Target, a YozE family protein from Bacillota: MKFIIWLKHIKEINRPVGDLAYDILRDRNFPNSNNYADMSSYLERKLDRNQFKMFEKLYELYKSDIN

Starting design, a minibinder of 85 residues: SPEQRELLMAASRLVIGAYVSGEEEELDQLLAAAERILAGEDPSEEMMPGVPPEERREFLRLMRQLSPELQRRLVDFARRLRARA

In silico complex, binder last:
């Protein structure tokens, strides 16, 4: 499963992390490679420090856990 | 059952929300409440003062409807996230 498909579940969270997931899902320029280096480099340029920390935690969950 | 899967997903999202937000107190409180429900207890919202009120109510509602098997799965998941926090 691609990260962006997995994020569809996260956007329903009623906290800032849900808003982040929604913003990524509607970003037409977001990398389509499902490659961490591409996604992290892109988001590092767009997100503030707190948002980027949320992204890192989300990606760790995506790689390691069920949903 | 599909209904039980939806309840598990909803409960998991509340735990994920606390974890990703860096809210260690909230994560601890959600886990403690889930552990009590798994043990057959009926904790109150007052056990989770750090958790937003709407989330307290929703979490208890979801946990009470989960089978013991899925309650255990939720507790195990929350424990793994707390270990990472």
């Amino acid at each position: 499963m691609k990260f962006i498909i997995w994020l569809k579940h996260i956007k329903e969270i009623n906290r800032p992390v849900g808003d982040l997931a929604y913003d990524i899902l509607r970003d037409r320029n977001f990398p389509n490679s499902n490659n961490y280096a591409d996604m992290s480099s892109y988001l590092e340029r767009k997100l503030d420090r707190n948002q980027f920390k949320m992204f890192e935690k989300l990606y760790e969950l995506y790689k390691s856990d069920i949903n | 059952s599909p209904e039980q899967r939806e309840l598990l997903m909803a409960a998991s999202r509340l735990v994920i929300g606390a974890y990703v937000s860096g809210e260690e107190e909230e994560l601890d409180q959600l886990l403690a409440a889930a552990e009590r429900i798994l043990a057959g207890e009926d904790p109150s919202e007052e056990m989770m003062p750090g958790v937003p009120p709407e989330e307290r109510r929703e979490f208890l509602r979801l946990m009470r409807q989960l089978s013991p098997e899925l309650q255990r799965r939720l507790v195990d998941f929350a424990r793994r996230l707390r270990a990472r926090a």

The target's site is largely helical, with greasy residues such as Ile10, Ile13, Val17, Met54 and Leu61 bordered by the charged Glu12, Arg15, Lys57 and Glu60. The binder meets it mainly through its first helix. All structures and binding effects here are computational predictions, not measurements. Each design changes the incumbent, the best binder so far, and is compared with it.

## Design 1

Is it true that p.Ile16Met would impair recognition of the target? True, predicted recognition is impaired, and the starting design stays. In the first helix, Ile16 nestles against the target's Ile10, Ile13 and Leu61. Flexible, unbranched methionine lets go of Ile13, suggesting a poorer fit, although binder Arg73 gains a hydrogen bond to the backbone of target Ile66.

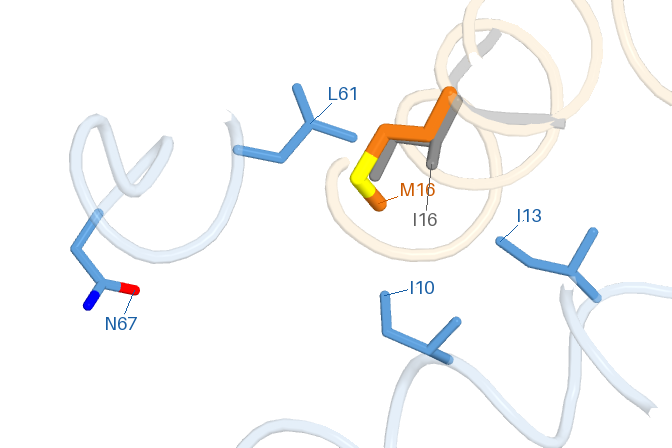
The p.Ile16Met change near target Ile10, Ile13 and Leu61, with the old side chain gray, the new one orange and target residues blue. These views use one predicted model apiece and draw its polar contacts as dashes; the description keeps to bonds found in a majority of the models.

## Design 2

How does p.Ile16Phe + p.Ser21Trp + p.Arg84His rate for binding? Very harmful, by prediction, and it is dropped. Ile16 leans on the target's greasy patch, Ser21 grazes target Arg15, and Arg84, in the fourth helix, brushes target Glu60, Leu61 and Ser64. The variant cannot be placed reliably. Bulky rings may crowd the first helix's binding face, but no change is isolated.

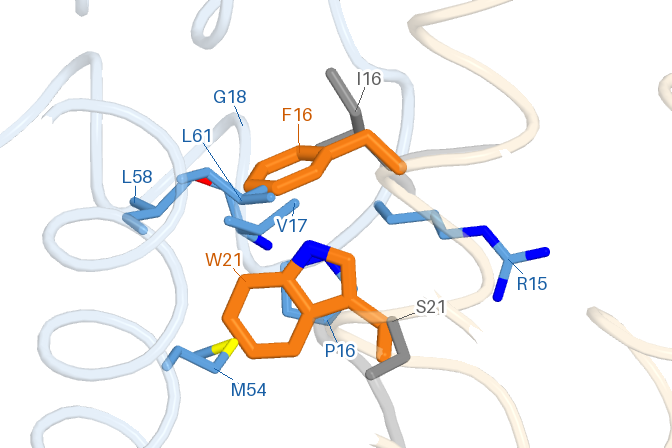
The p.Ile16Phe + p.Ser21Trp changes, laid onto the earlier pose, near target Arg15, Val17, Met54 and Leu61.

## Design 3

Does p.Ser21Tyr + p.Arg73Ala improve complementarity with the target? No, predicted binding worsens sharply, and the incumbent stands. Ser21 only skims target Arg15, while Arg73, in the fourth helix, has no lasting contact. Again no trustworthy pose emerges. Position 21 may lack room for a ring, though both designs testing that carry other changes.

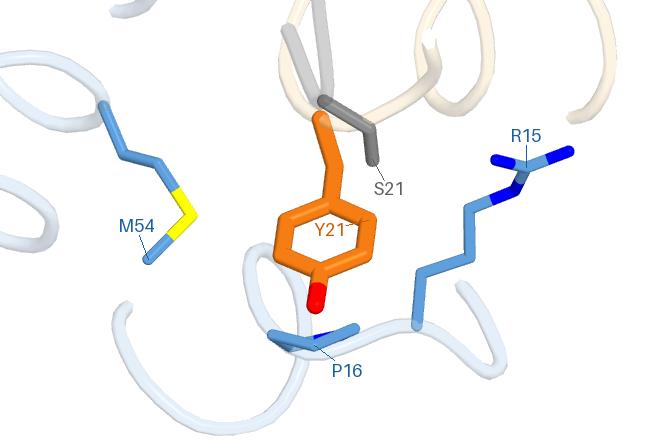
The p.Ser21Tyr change near target Arg15, Pro16 and Met54.

## Design 4

What does p.Arg13Leu + p.Glu26Asp do to affinity? It raises predicted affinity, making this the incumbent. In the first helix, Arg13 forms a salt bridge with target Glu12 and touches Ile13; leucine gives up the bridge and rests against the target's His9 and Ile13. In the second helix, Asp26 preserves the bridge to target Arg15. Better nonpolar packing is a plausible cause, but the changes are not separated.

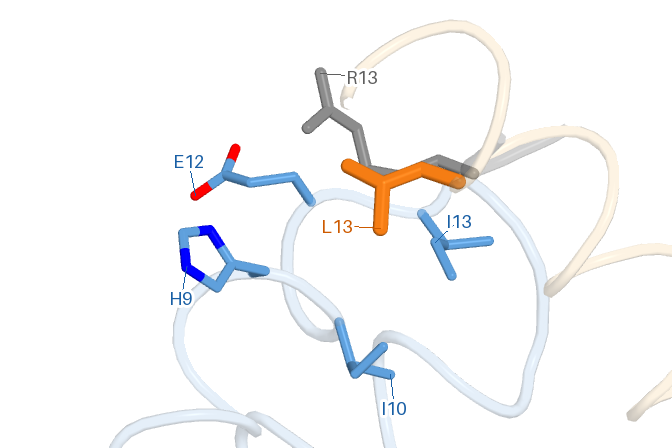
The p.Arg13Leu change near target His9, Ile10, Glu12 and Ile13.

## Design 5

Is it true that p.Leu70Asn would impair recognition? Not true; modelled recognition improves, and Asn70 is carried forward. Neither residue at this fourth-helix position holds a contact with the target. Elsewhere, binder Ser21 settles against target Arg15 and Pro16 and hydrogen-bonds to the backbone of Val17, while binder Tyr19 loses its packing against target Lys57. The effect seems indirect, perhaps a small shift in seating.

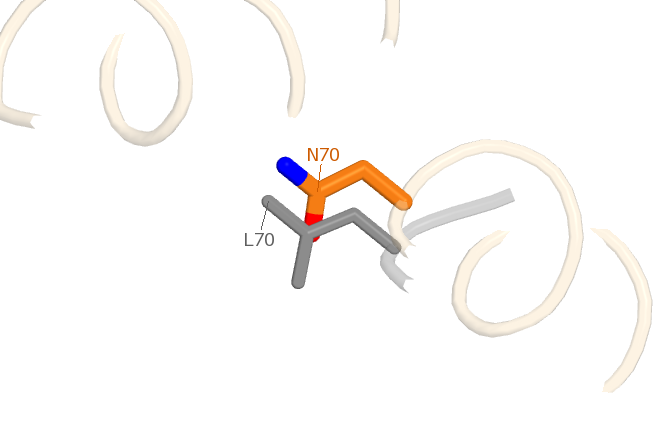
The p.Leu70Asn change, with no target residue close enough to draw.

## Design 6

How does p.Leu81Val rate for binding? Beneficial, the prediction says, and it joins the incumbent. Valine, like leucine, meets target Leu61 from the fourth helix, and binder Tyr19 regains its packing against target Lys57. The shorter side chain may let its neighbours settle while still offering a greasy surface.

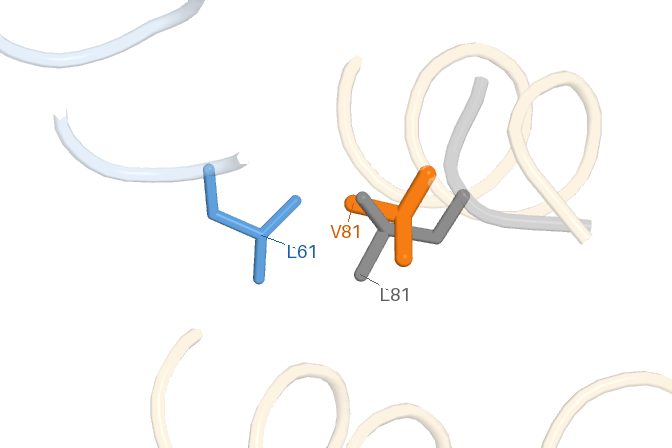
The p.Leu81Val change beside target Leu61.

## Design 7

Does p.Leu14Pro + p.Asp26Glu + p.Leu74Met improve complementarity? Yes, predicted binding improves, and all three changes are kept. Position 14, in the first helix, stays clear of the target. Restored Glu26 still pairs with target Arg15, and Met74, in the fourth helix, newly brushes target Ile66.

Binder Met9 gains packing against target Trp6, and Tyr19 a backbone hydrogen bond with target Lys57, while Ser21 loses its recent contacts. Proline often bends a helix and might reseat this one, but no single change can be credited.

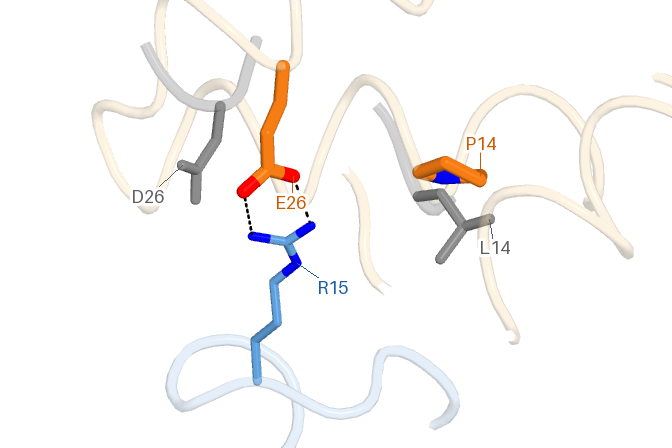
The p.Leu14Pro + p.Asp26Glu changes, with target Arg15.

## Design 8

What does p.Leu8Glu + p.Tyr19Glu + p.Phe77Tyr do to affinity? It greatly lowers computed affinity and is discarded. Leu8 and Phe77, from the first and fourth helices, lie against target Ile66. Tyr19 covers the target's Lys57 and Leu61 and hydrogen-bonds to Glu60. The variant has no dependable pose. Charges replacing nonpolar surfaces, with Glu19 near the like-charged Glu60, could explain this.

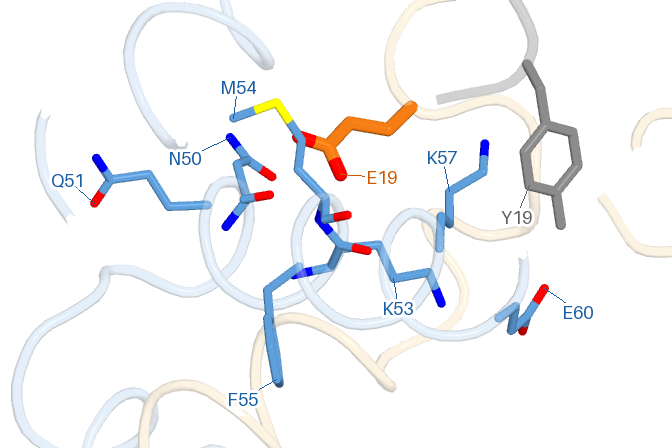
The p.Tyr19Glu change, laid onto the earlier pose, near target Met54, Lys57 and Glu60.

## Design 9

Is it true that p.Arg72Gln would impair recognition? Not true; predicted recognition stays steady, and the incumbent remains. Neither side chain engages the target from this spot in the fourth helix, so the charge appears dispensable.

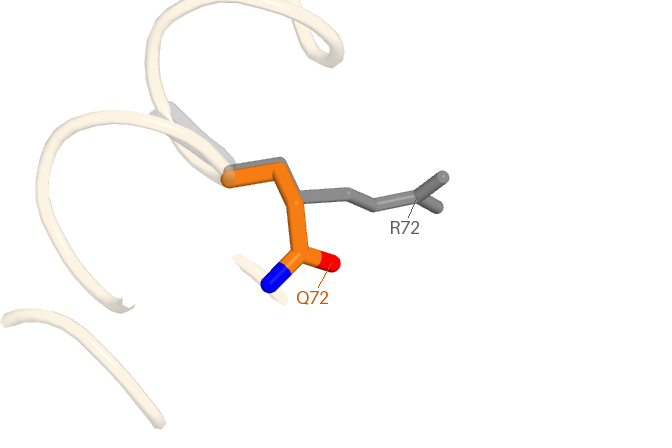
The p.Arg72Gln change, with no target residue near enough to show.

## Design 10

How does p.Arg84Lys rate for binding? Most likely neutral, by prediction, so Arg84 stays. Lysine preserves arginine's salt bridge with target Glu60 and adds packing against Glu60 and Leu61. Either positive side chain seems to serve.

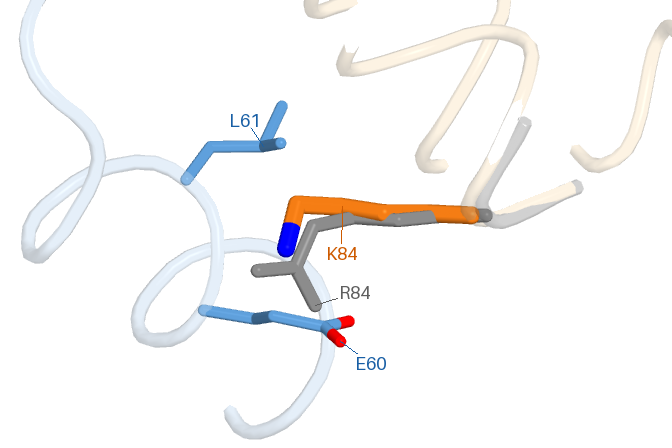
The p.Arg84Lys change beside target Glu60 and Leu61.

## Design 11

Does p.Ile16Val improve complementarity? No, predicted binding is essentially unchanged, and Ile16 is retained. Valine loses target Ile10 but keeps Ile13 and Leu61, and binder Val81 renews its contact with Leu61. Like isoleucine, valine branches at the beta carbon, next to the backbone, which may preserve the fit.

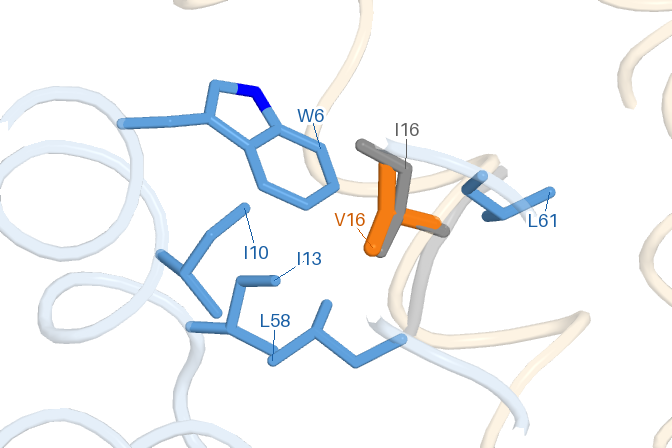
The p.Ile16Val change among target Trp6, Ile10, Ile13, Leu58 and Leu61.

## Design 12

What does p.Leu8Ala + p.Gly17Ser + p.Phe77Tyr do to affinity? It lowers predicted affinity and is set aside. Ala8 no longer reaches target Ile66, and Tyr77 leaves Ile66 to touch and hydrogen-bond with target Asp65. In the first helix, where Gly17 merely skirts the target, serine contacts its Ile13 and hydrogen-bonds to its Arg15.

Binder Met9 also loses target Trp6, Ile16 loses target Ile13, and Tyr19 loses its backbone bond with target Lys57. The new polar contacts apparently cannot repay these losses, though blame cannot be divided.

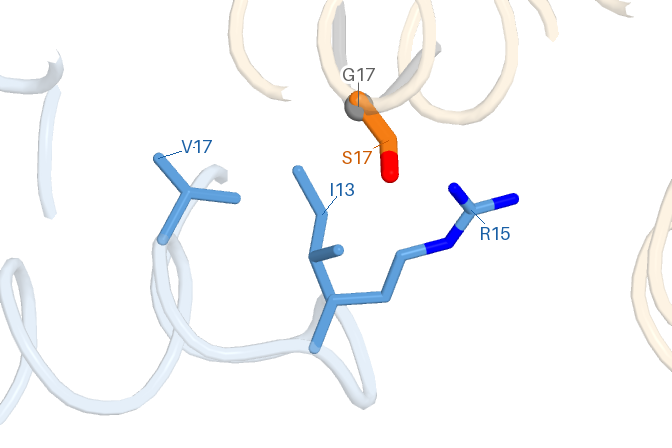
The p.Gly17Ser change near target Ile13, Arg15 and Val17.

## Design 13

Is it true that p.Glu23Asp would impair recognition? True, computed recognition suffers, so Glu23 stays. From the loop after the first helix, glutamate just reaches target Arg15. The shorter aspartate holds no contact, while binder Arg80 gains a salt bridge with target Asp65. These small differences do not readily explain the decline.

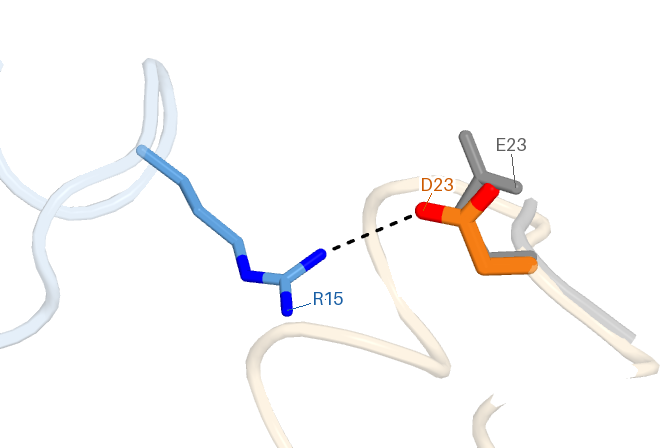
The p.Glu23Asp change near target Arg15.

## Design 14

How does p.Ile16Leu rate for binding? Harmful, by prediction, and it is not adopted. Leucine keeps target Ile10 and Leu61 and reaches Trp6 and Leu58, but abandons Ile13. Binder Leu13 also loses target Ile10, and Val20 loses target Leu58. Moving the branch outward appears to unsettle the neighbouring packing.

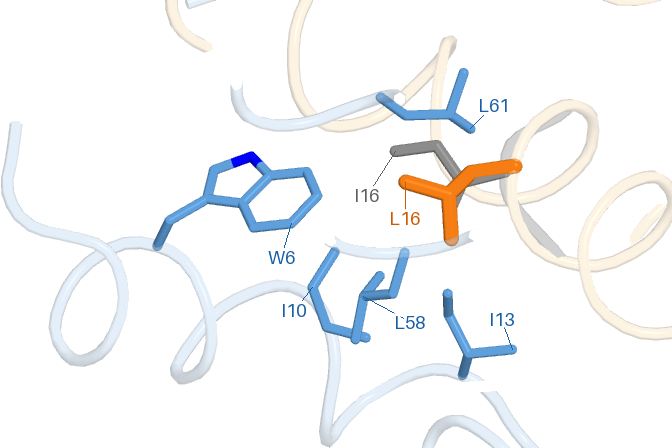
The p.Ile16Leu change among target Trp6, Ile10, Ile13, Leu58 and Leu61.

## Design 15

Does p.Arg5Leu + p.Gly17Ala improve complementarity? No, modelled binding is about the same, and the incumbent holds. Position 5, early in the first helix, makes no lasting contact either way. Ala17 presses against target Ile13 and Arg15, which glycine only grazes. Binder Glu54 gains a hydrogen bond to target Asn14, but Ile16 loses target Ile13, so gains and losses may cancel.

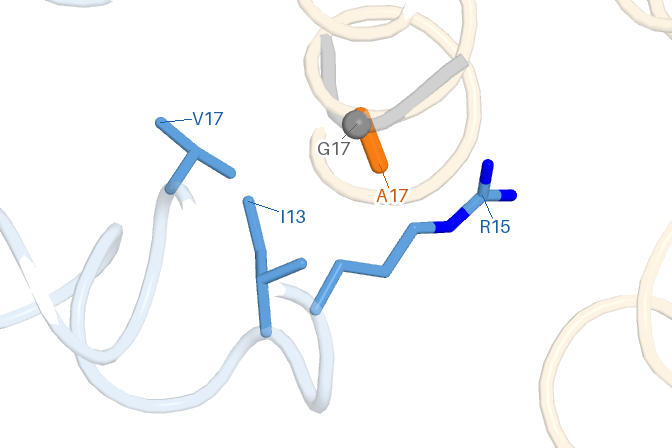
The p.Gly17Ala change near target Ile13, Arg15 and Val17.

## Design 16

What does p.Ile16Phe do to affinity on its own? It lowers predicted affinity steeply and is rejected. The ring keeps target Ile10 and Leu61 but trades Ile13 for Trp6. Binder Leu13 loses target Ile10, and Tyr19 its backbone bond with target Lys57. Phenylalanine seems too bulky here, and could by itself account for much of the decline in design 2.

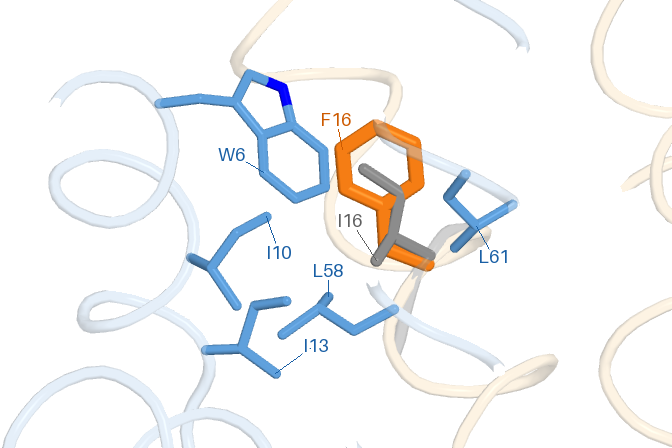
The p.Ile16Phe change among target Trp6, Ile10, Ile13, Leu58 and Leu61.

## Design 17

Is it true that p.Tyr19His + p.Glu23Asp would impair recognition? True, predicted recognition is weaker, and the incumbent stays. His19 keeps target Leu61 but loses tyrosine's contacts with Lys57 and Glu60. Asp23 now forms a salt bridge with target Arg15, while binder Arg80 pairs with target Asp65 and Arg84 leans on target Glu60. The smaller ring may cost something, but p.Glu23Asp is unfavorable alone, so histidine's share is uncertain.

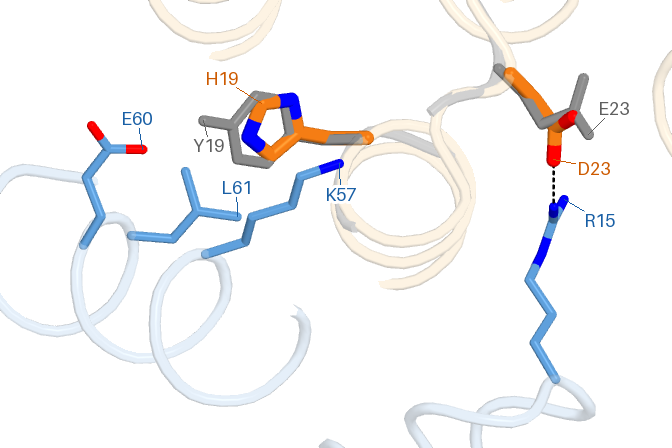
The p.Tyr19His + p.Glu23Asp changes near target Arg15, Lys57, Glu60 and Leu61.

## The best design

Design 7 is the overall best, with a confidently modelled interface and far better predicted binding than the start. It carries p.Arg13Leu + p.Leu14Pro + p.Leu70Asn + p.Leu74Met + p.Leu81Val, with position 26 back at glutamate.

Its sequence: SPEQRELLMAASLPVIGAYVSGEEEELDQLLAAAERILAGEDPSEEMMPGVPPEERREFLRLMRQLSPENQRRMVDFARRVRARA

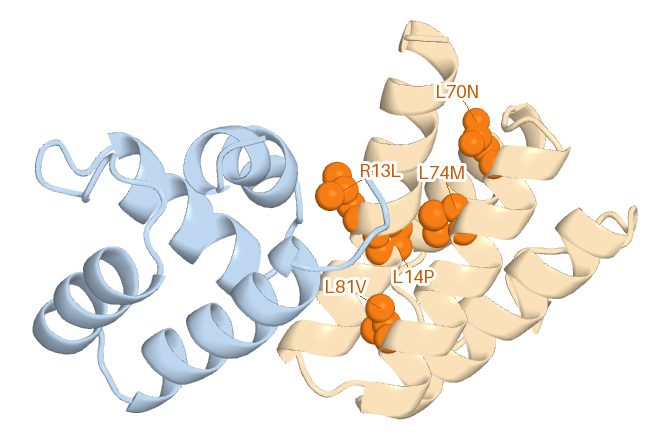
The whole final complex, target pale blue and binder pale orange, with side chains that differ from the start as orange spheres.

## What this target wants

The predictions favor a nonpolar stripe along the binder's first helix: Met9 against target Trp6 and His9, Leu13 against target His9, Ile10 and Ile13, and Val20 against target Val17, Met54, Lys57 and Leu58. Between them, position 16 does best with beta-branched isoleucine or valine. Tyr19 supplies both a ring for target Lys57 and Leu61 and a hydrogen bond to Glu60.

Around this core, the favored design covers target Ile66 with greasy Leu8 and Phe77, offers acidic Glu26 and Glu55 to target Arg15, and meets target Glu60 with a positive residue at 84, where arginine and lysine do equally well. Valine is preferred to leucine at 81, and asparagine to leucine at 70, despite lying off the interface.

The predictions argue against methionine, leucine and especially phenylalanine at 16, and against aspartate at 23. More tentatively, since these appear only in combinations, they disfavor large rings at 21 and replacing Leu8, Tyr19 or Phe77 with smaller or more polar residues.